User: What surface does the binder cover on this target, a TetR/AcrR family transcriptional regulator C-terminal domain-containing protein from Streptomyces?

Target: MLSVARALRRRLRDHPHLVALVHERGLTDRMFLPAQRVLAREAHAAGLRGERAAEFVRAVQFQVVGHVLVERNRERAPAQHPAQEELRDAVSAGDDPALARALARPVDTERLFTTAVGALVRALLAPREEHPGADGRPGSR

Starting minibinder: SLQALIRRVRKDYEEVYPKSSPGKKRKLKATGDAILAHDAAGDDAGTEDAIVAFLHVLFFDDIFN

Predicted starting complex, target first:
Amino acid sequence: MLSVARALRRRLRDHPHLVALVHERGLTDRMFLPAQRVLAREAHAAGLRGERAAEFVRAVQFQVVGHVLVERNRERAPAQHPAQEELRDAVSAGDDPALARALARPVDTERLFTTAVGALVRALLAPREEHPGADGRPGSR
Amino acid sequence: SLQALIRRVRKDYEEVYPKSSPGKKRKLKATGDAILAHDAAGDDAGTEDAIVAFLHVLFFDDIFN
Repeated sequence: MLSVARALRRRLRDHPHLVALVHERGLTDRMFLPAQRVLAREAHAAGLRGERAAEFVRAVQFQVVGHVLVERNRERAPAQHPAQEELRDAVSAGDDPALARALARPVDTERLFTTAVGALVRALLAPREEHPGADGRPGSR
Repeated sequence: SLQALIRRVRKDYEEVYPKSSPGKKRKLKATGDAILAHDAAGDDAGTEDAIVAFLHVLFFDDIFN
């Protein structure tokens, strides 16, 4: 599952100008139909069905695309990030100078992607427990 | 321009994936040529359809085979 997300990210990053073209022309949904099919197979193999499978497909797709778009934008403007400098200043005025210094450093985007998507996938695949009394219907077996 | 982008992508593809299947290479050529033909004709709907077809081959053909 994480390997599918990594493969999608790698393929999309191989052609960064095309990701921007797809977004600019409004072709994102049509472009990603084959990716949704692959993610649906992964969700089904993991035992998800119906709304949970749809949630998995959309959440993973959005996460992968979002990471690629942000990573590309940062690569386009590597020298100056006024929004980052403003955030660093605002965070330094708080009580966490270590956070401010960390936000000022370059992002390890591959590590961040692996960490974030791995956690997302585990959460999406985790068994969901019913809360007793939430709807008055205890789960049938 | 769209023509320059498509030409660059097809060239970069051969360098990045030198062991690509003959079928994928043929599909990339055919779909890329279709983009350029529709663009030259001013056929916006055909251009979008061809772009989608090209991207499906480029990004997803053999991605998990």

Expert: It covers a largely helical patch near the start of the target sequence, where hydrophobic residues such as Leu8, Leu18 and Met31 lie among Arg11, Arg25 and Arg30. The binder meets it mainly with its third helix and the tail that follows, with help from its first helix. All structures and binding effects here are computed predictions, not measurements.

User: Each swap is in the binder and is judged against the parent sequence, the best design so far. What does Glu48Phe + Val52Ile + Ile63Glu + Phe64Ile do?

Expert: The candidate ranks lower and has no reliable pose. In the parent, Ile63 and Phe64 cover the target's Leu8 and its neighbours, while Val52 rests against Leu27 and Arg30. Adding charge and removing a ring in the tail may spoil that cover, but no swap can be singled out.

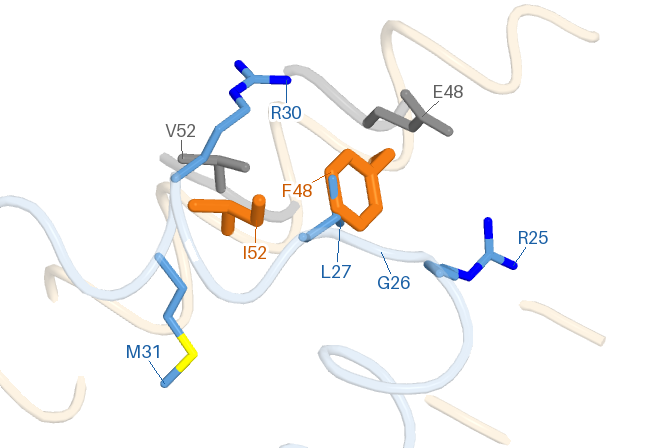
Glu48Phe and Val52Ile are laid onto the earlier pose near target Arg25, Leu27 and Arg30, with old side chains gray, new ones orange and target residues blue. Only one of the repeated predictions is pictured each time, with dashes for its possible hydrogen bonds; the discussion ignores those that don't recur across predictions.

User: And Ile63Leu by itself?

Expert: Predicted affinity is essentially unchanged. Leucine keeps the contacts with the target's Ala7 and Arg11 but loses Leu8, while binder Asp12 gains a hydrogen bond to target His17. The similar side chains appear interchangeable, and the parent stays.

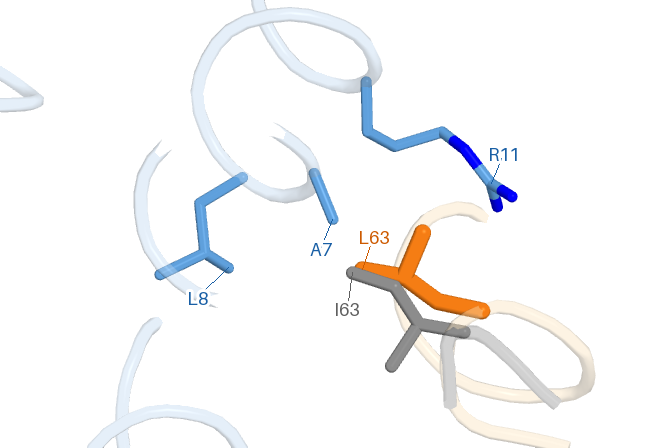
Ile63Leu is shown with target Ala7, Leu8 and Arg11.

User: What about Asp61Asn?

Expert: It ranks lower, with no trustworthy placement of the binder. Asp61 lies in the tail and has no steady contact with the target, so the contacts do not explain why losing its charge matters.

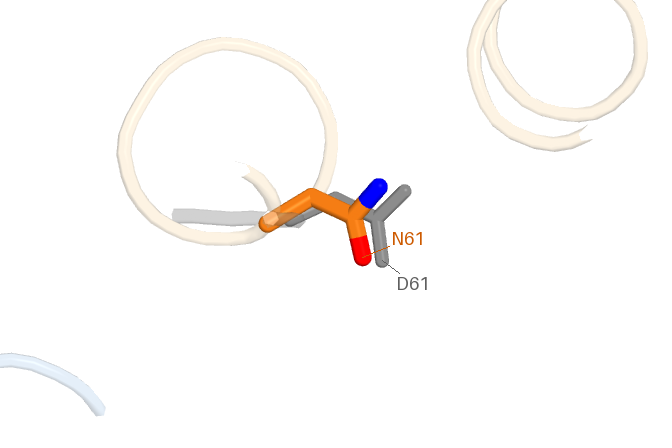
Asp61Asn is shown with no target residue close enough to draw.

User: How does Leu58Asp fare?

Expert: Predicted affinity decreases, and the pose becomes uncertain. Leu58, in the third helix, lies against target His15 and hydrogen-bonds to Arg11 through its backbone. A short, charged aspartate probably cannot replace that nonpolar surface.

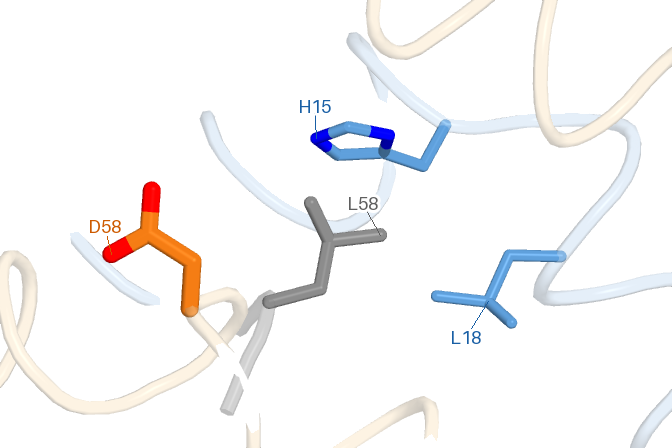
Leu58Asp is shown beside target His15 and Leu18.

User: What happens with Val9Glu + Glu48Tyr + Val52Asp + Phe64Val?

Expert: This candidate ranks lower and finds no convincing pose. Val9 and Val52 originally touch the target's Leu18 and Leu27, respectively, and both become acids, while the tail loses a ring. Weaker hydrophobic contact is a plausible cause, though the swaps are not separated.

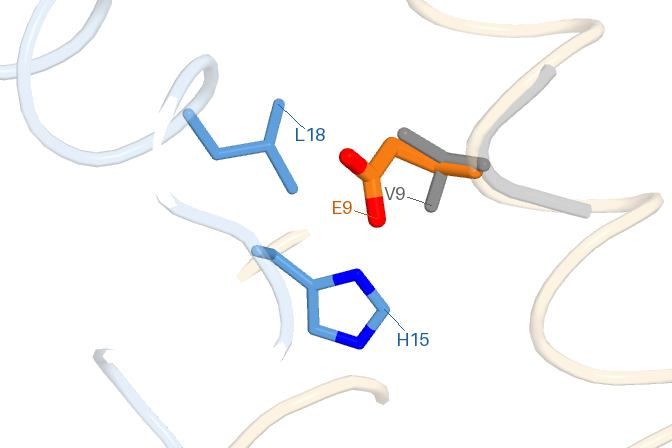
Val9Glu is laid onto the earlier pose near target His15 and Leu18.

User: What does His56Ala do?

Expert: Predicted affinity decreases, with no dependable pose. From the third helix, His56 hydrogen-bonds to the backbone of target Arg30 and leans against Met31 and Pro34. Alanine has neither the polar ring nor the reach, which likely accounts for the loss.

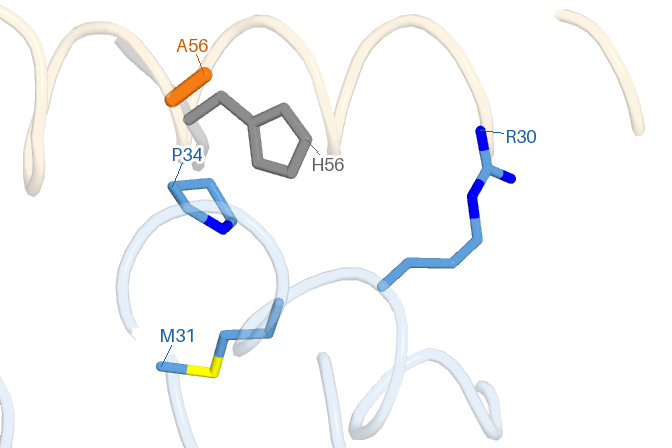
His56Ala is shown with target Arg30, Met31 and Pro34.

User: And Arg8Gln + Asp39Asn + Glu48Asp + Leu58Phe?

Expert: The candidate ranks higher and becomes the parent sequence. Gln8, in the first helix, settles against target His17, which arginine only grazed. Asp48 turns a marginal contact into a salt bridge with Arg25 and contact with Leu27. Phe58 gives up the backbone bond to Arg11 but spans His15 and Leu18, while position 39 stays off the interface. Several of these changes could help, so the credit is shared.

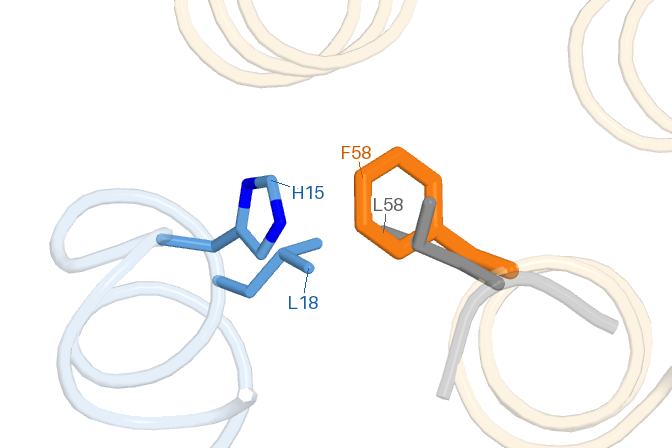
Leu58Phe is shown with target His15 and Leu18.

User: How does Ile63Leu behave in this parent?

Expert: The ranking holds about level. Leucine keeps the target's Ala7 and Arg11 and this time adds Leu8, without a clear predicted benefit. Ile63 stays.

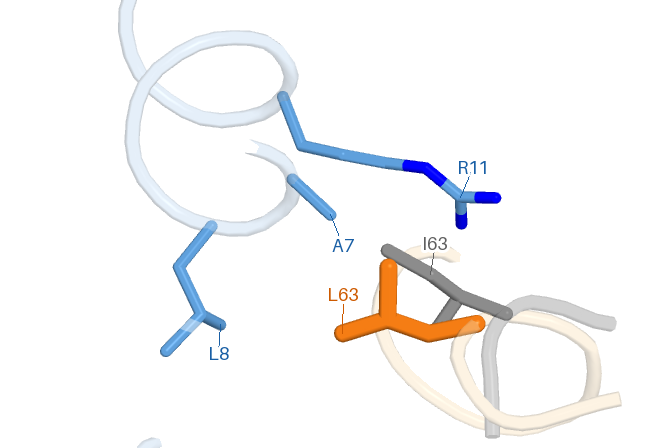
Ile63Leu is shown against target Ala7, Leu8 and Arg11.

User: What about Phe54Met?

Expert: Predicted affinity increases greatly, and Met54 is carried forward. Phenylalanine at this third-helix position only brushes target Leu18, whereas methionine fits against it. Binder Asp12 also gains contact with Pro16 and His17, including a hydrogen bond to the latter's backbone. Meanwhile Val52 loses Leu27, and His56 loses Met31 and its bond to Arg30. The flexible side chain may let the helices seat differently in this parent.

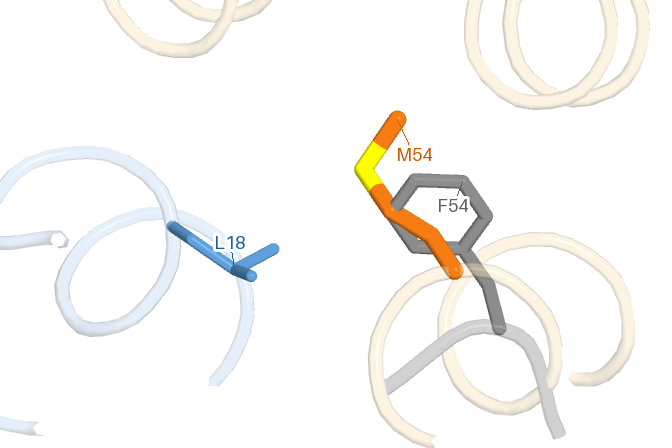
Phe54Met is shown next to target Leu18.

User: What does Leu55Arg do?

Expert: It ranks far lower, and no credible pose emerges. Leu55 sits in the third helix among the target's Leu18, Val22 and Met31. Arginine would push a long, charged side chain into that hydrophobic cluster, which is probably costly.

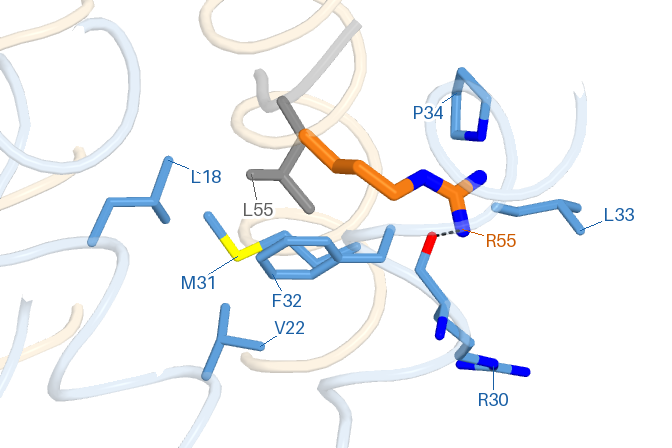
Leu55Arg is shown with target residues including Leu18, Val22 and Met31.

User: And Asp44Thr?

Expert: Predicted affinity increases, so Thr44 joins the parent sequence. Asp44, in the third helix, makes a salt bridge and a backbone hydrogen bond with target Arg25, which threonine scarcely reaches. However, the pose shifts. In the first helix, Leu2 gains Arg25, Leu5 trades His17 for Val22 and Arg25, and Val9 loosens from His17 and Leu18. The new seating seems to be worth more than the lost salt bridge.

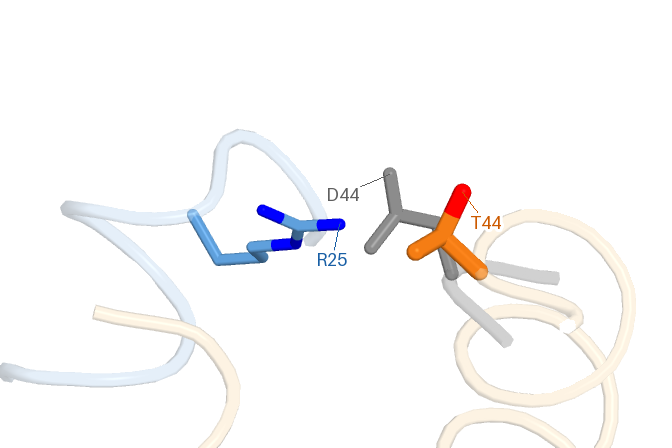
Asp44Thr is shown beside target Arg25.

User: How does Val9Ile + Tyr13Phe + Met54Phe + Ile63Leu turn out?

Expert: It ranks higher, and all four swaps are kept. The contacts do not explain why: position 9 still only skims target Leu18, position 63 still meets Arg11, and positions 13 and 54 have no steady target contact before or after. Met54 has already left Leu18 in this parent, so its earlier advantage may belong to the earlier pose.

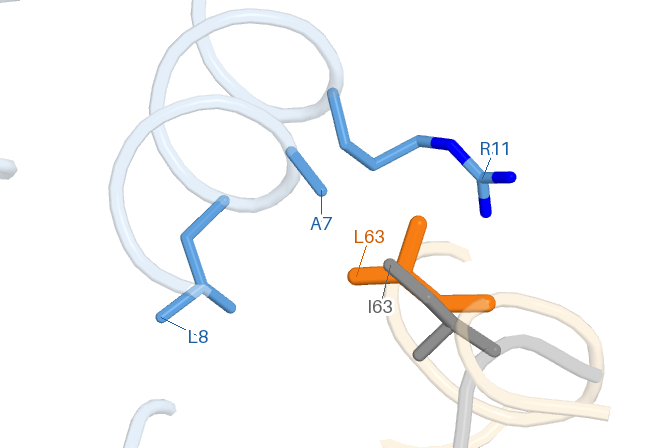
Ile63Leu is shown near target Ala7, Leu8 and Arg11.

User: What about Val16Ala + Asp49Ser + Phe59Ile + Phe64Trp?

Expert: Predicted affinity decreases. Ile59 keeps the backbone bond to target Arg11 and touches His15 and Met31, but loses the ring's contacts with Arg11, Leu12 and Leu18. Ser49 reduces a salt bridge with Arg30 to a hydrogen bond, and Ala16 gives up a faint touch on His15. Trp64 adds Ala35 and a bond to the backbone of Val4. The losses seem to outweigh the gains, though no swap is isolated.

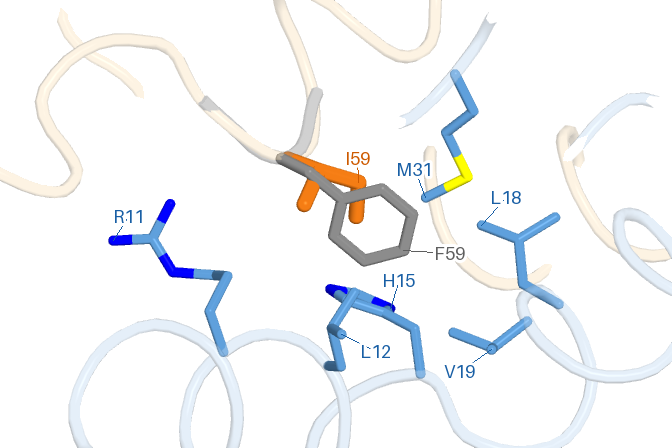
Phe59Ile is shown with target residues including Arg11, Leu12, His15, Leu18 and Met31.

User: And Leu5Ala + Asp48Gly + Phe59Tyr + Leu63Tyr?

Expert: The candidate ranks far lower and cannot be placed reliably. Alanine removes most of a side chain that covers the target's Leu21, Val22 and Arg25, and glycine removes the salt bridge to Arg25. Tyr59 brings a hydroxyl to a largely nonpolar site, while Tyr63 adds bulk beside Arg11. Any of these could contribute.

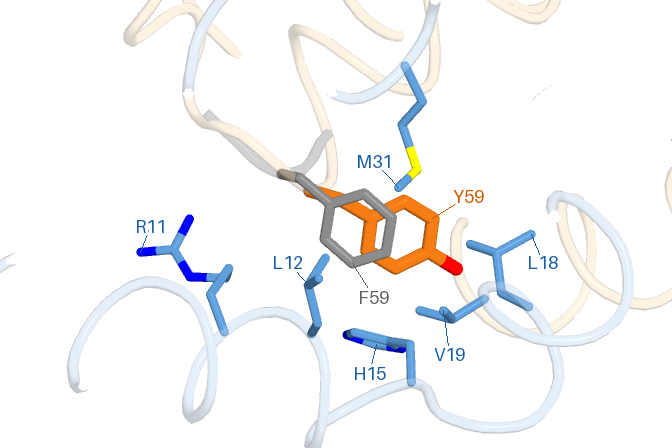
Phe59Tyr is laid onto the earlier pose near target Arg11, Leu12, His15, Leu18 and Met31.

User: What does Leu63Ile do here?

Expert: Predicted affinity stays about the same, and Leu63 remains. Isoleucine reaches the target's Ala7 and Leu8 as well as Arg11, and binder Phe64 picks up Ala7. Extra contacts at this edge again bring no clear advantage.

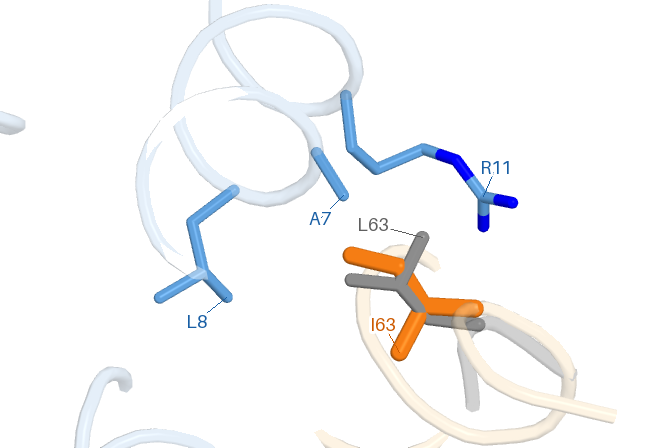
Leu63Ile is shown with target Ala7, Leu8 and Arg11.

User: How about Leu2Phe + Leu5Asn + Asp49Glu + Ile51Leu?

Expert: There is a large decrease in predicted affinity. Phe2 keeps target Arg25, Glu49 keeps the salt bridge to Arg30, and Leu51 exchanges a faint contact with Leu27 for one with Leu21. Asn5 retains Leu21 but loses Val22 and Arg25, and nearby binder Gln8 loses Leu18 and Leu21. A polar residue loosening the first helix is a reasonable suspect, though it is not tested alone.

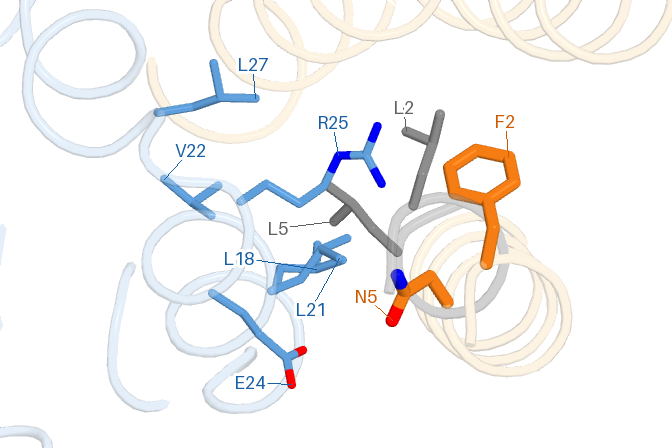
Leu5Asn and Leu2Phe are shown with target residues including Leu21, Val22 and Arg25.

User: What happens with Asp48Glu?

Expert: It ranks alongside the parent, which is retained. Both acids form a salt bridge with target Arg25 and touch Leu27, suggesting that either length suits this pose.

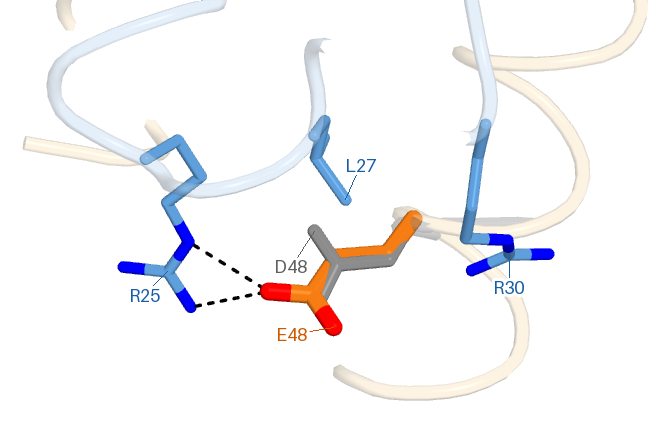
Asp48Glu is shown with target Arg25, Leu27 and Arg30.

User: And Gln8Asn?

Expert: Predicted affinity hardly moves, so Gln8 stays. The shorter amide keeps the target's Leu18 and Leu21, loses His17 and adds a hydrogen bond to the backbone of Leu18. Binder Asp12 loses its contact with Leu18, and the changes appear to balance.

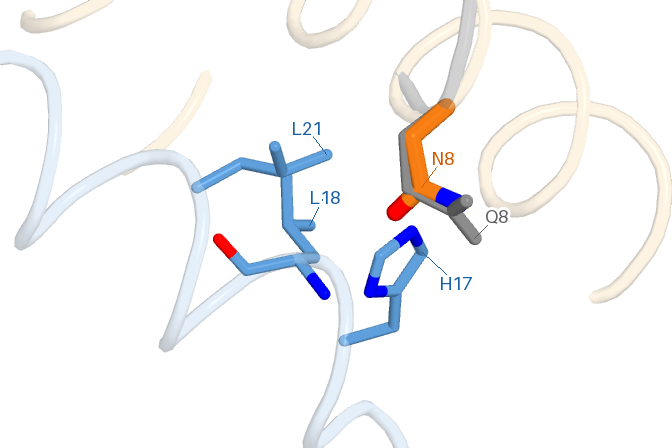
Gln8Asn is shown with target His17, Leu18 and Leu21.

User: What does Leu55Trp do?

Expert: It ranks far lower. Tryptophan keeps the target's Leu18, Val22 and Met31 and adds Leu12 and Val19, but binder Phe59 loses Met31, and Asp12 loses its hydrogen bond to His15. The large ring probably crowds its neighbours. Together with the arginine result, this suggests a site that needs both nonpolar character and modest size.

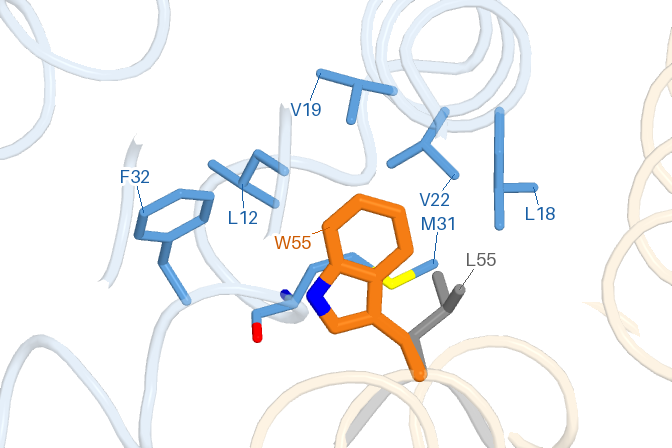
Leu55Trp is shown with target residues including Leu12, Leu18, Val19, Val22 and Met31.

User: Which design comes out best overall?

Expert: It is the parent sequence formed by Val9Ile + Tyr13Phe + Met54Phe + Ile63Leu. It ranks far higher than the start and has a confidently predicted interface. Its net changes are Arg8Gln + Val9Ile + Tyr13Phe + Asp39Asn + Asp44Thr + Glu48Asp + Leu58Phe + Ile63Leu.

Final sequence: SLQALIRQIRKDFEEVYPKSSPGKKRKLKATGDAILAHNAAGDTAGTDDAIVAFLHVFFFDDLFN

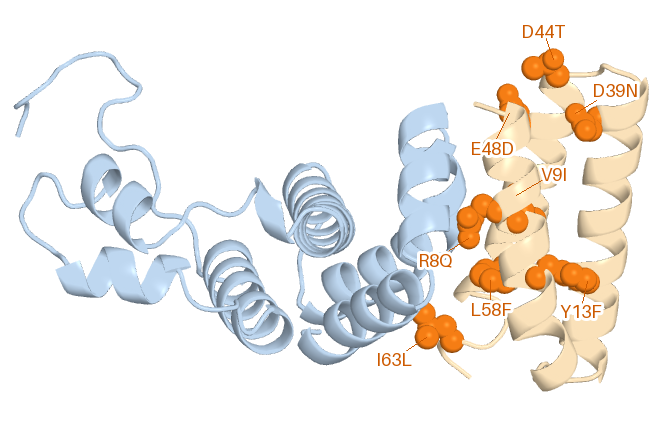
The whole final complex shows the target in pale blue and the binder in pale orange, with side chains that differ from the start as orange spheres.

User: What does this target want from a binder?

Expert: The predictions favor a hydrophobic centre on the third helix. Binder Leu55 fits among target Leu18, Val22 and Met31, with Phe58 over His15 and Leu18, and Phe59 reaching Leu12 and Met31. His56 supplies a ring that can hydrogen-bond to the backbone of Arg30. Binder Phe60 and Phe64 extend the cover over target Leu8, while Leu5 and Val52 lie against Val22 and Leu27, respectively. Among these, only positions 55, 56 and 58 are tested by single swaps, so the other preferences are less certain.

Around that centre, the models favor acids facing the target's arginines: binder Asp48 or Glu48 for Arg25, Asp49 for Arg30 and Asp62 for Arg11. Yet threonine is preferred at 44, despite the salt bridge it gives up. Position 8 accepts glutamine or asparagine, position 63 accepts leucine or isoleucine, and the choice at 54 appears to depend on the pose.

The predictions argue against arginine or tryptophan at 55, alanine at 56, aspartate at 58 and asparagine at 61. More tentatively, they also disfavor small or polar residues at 5 and replacing the phenylalanines at 59 and 64.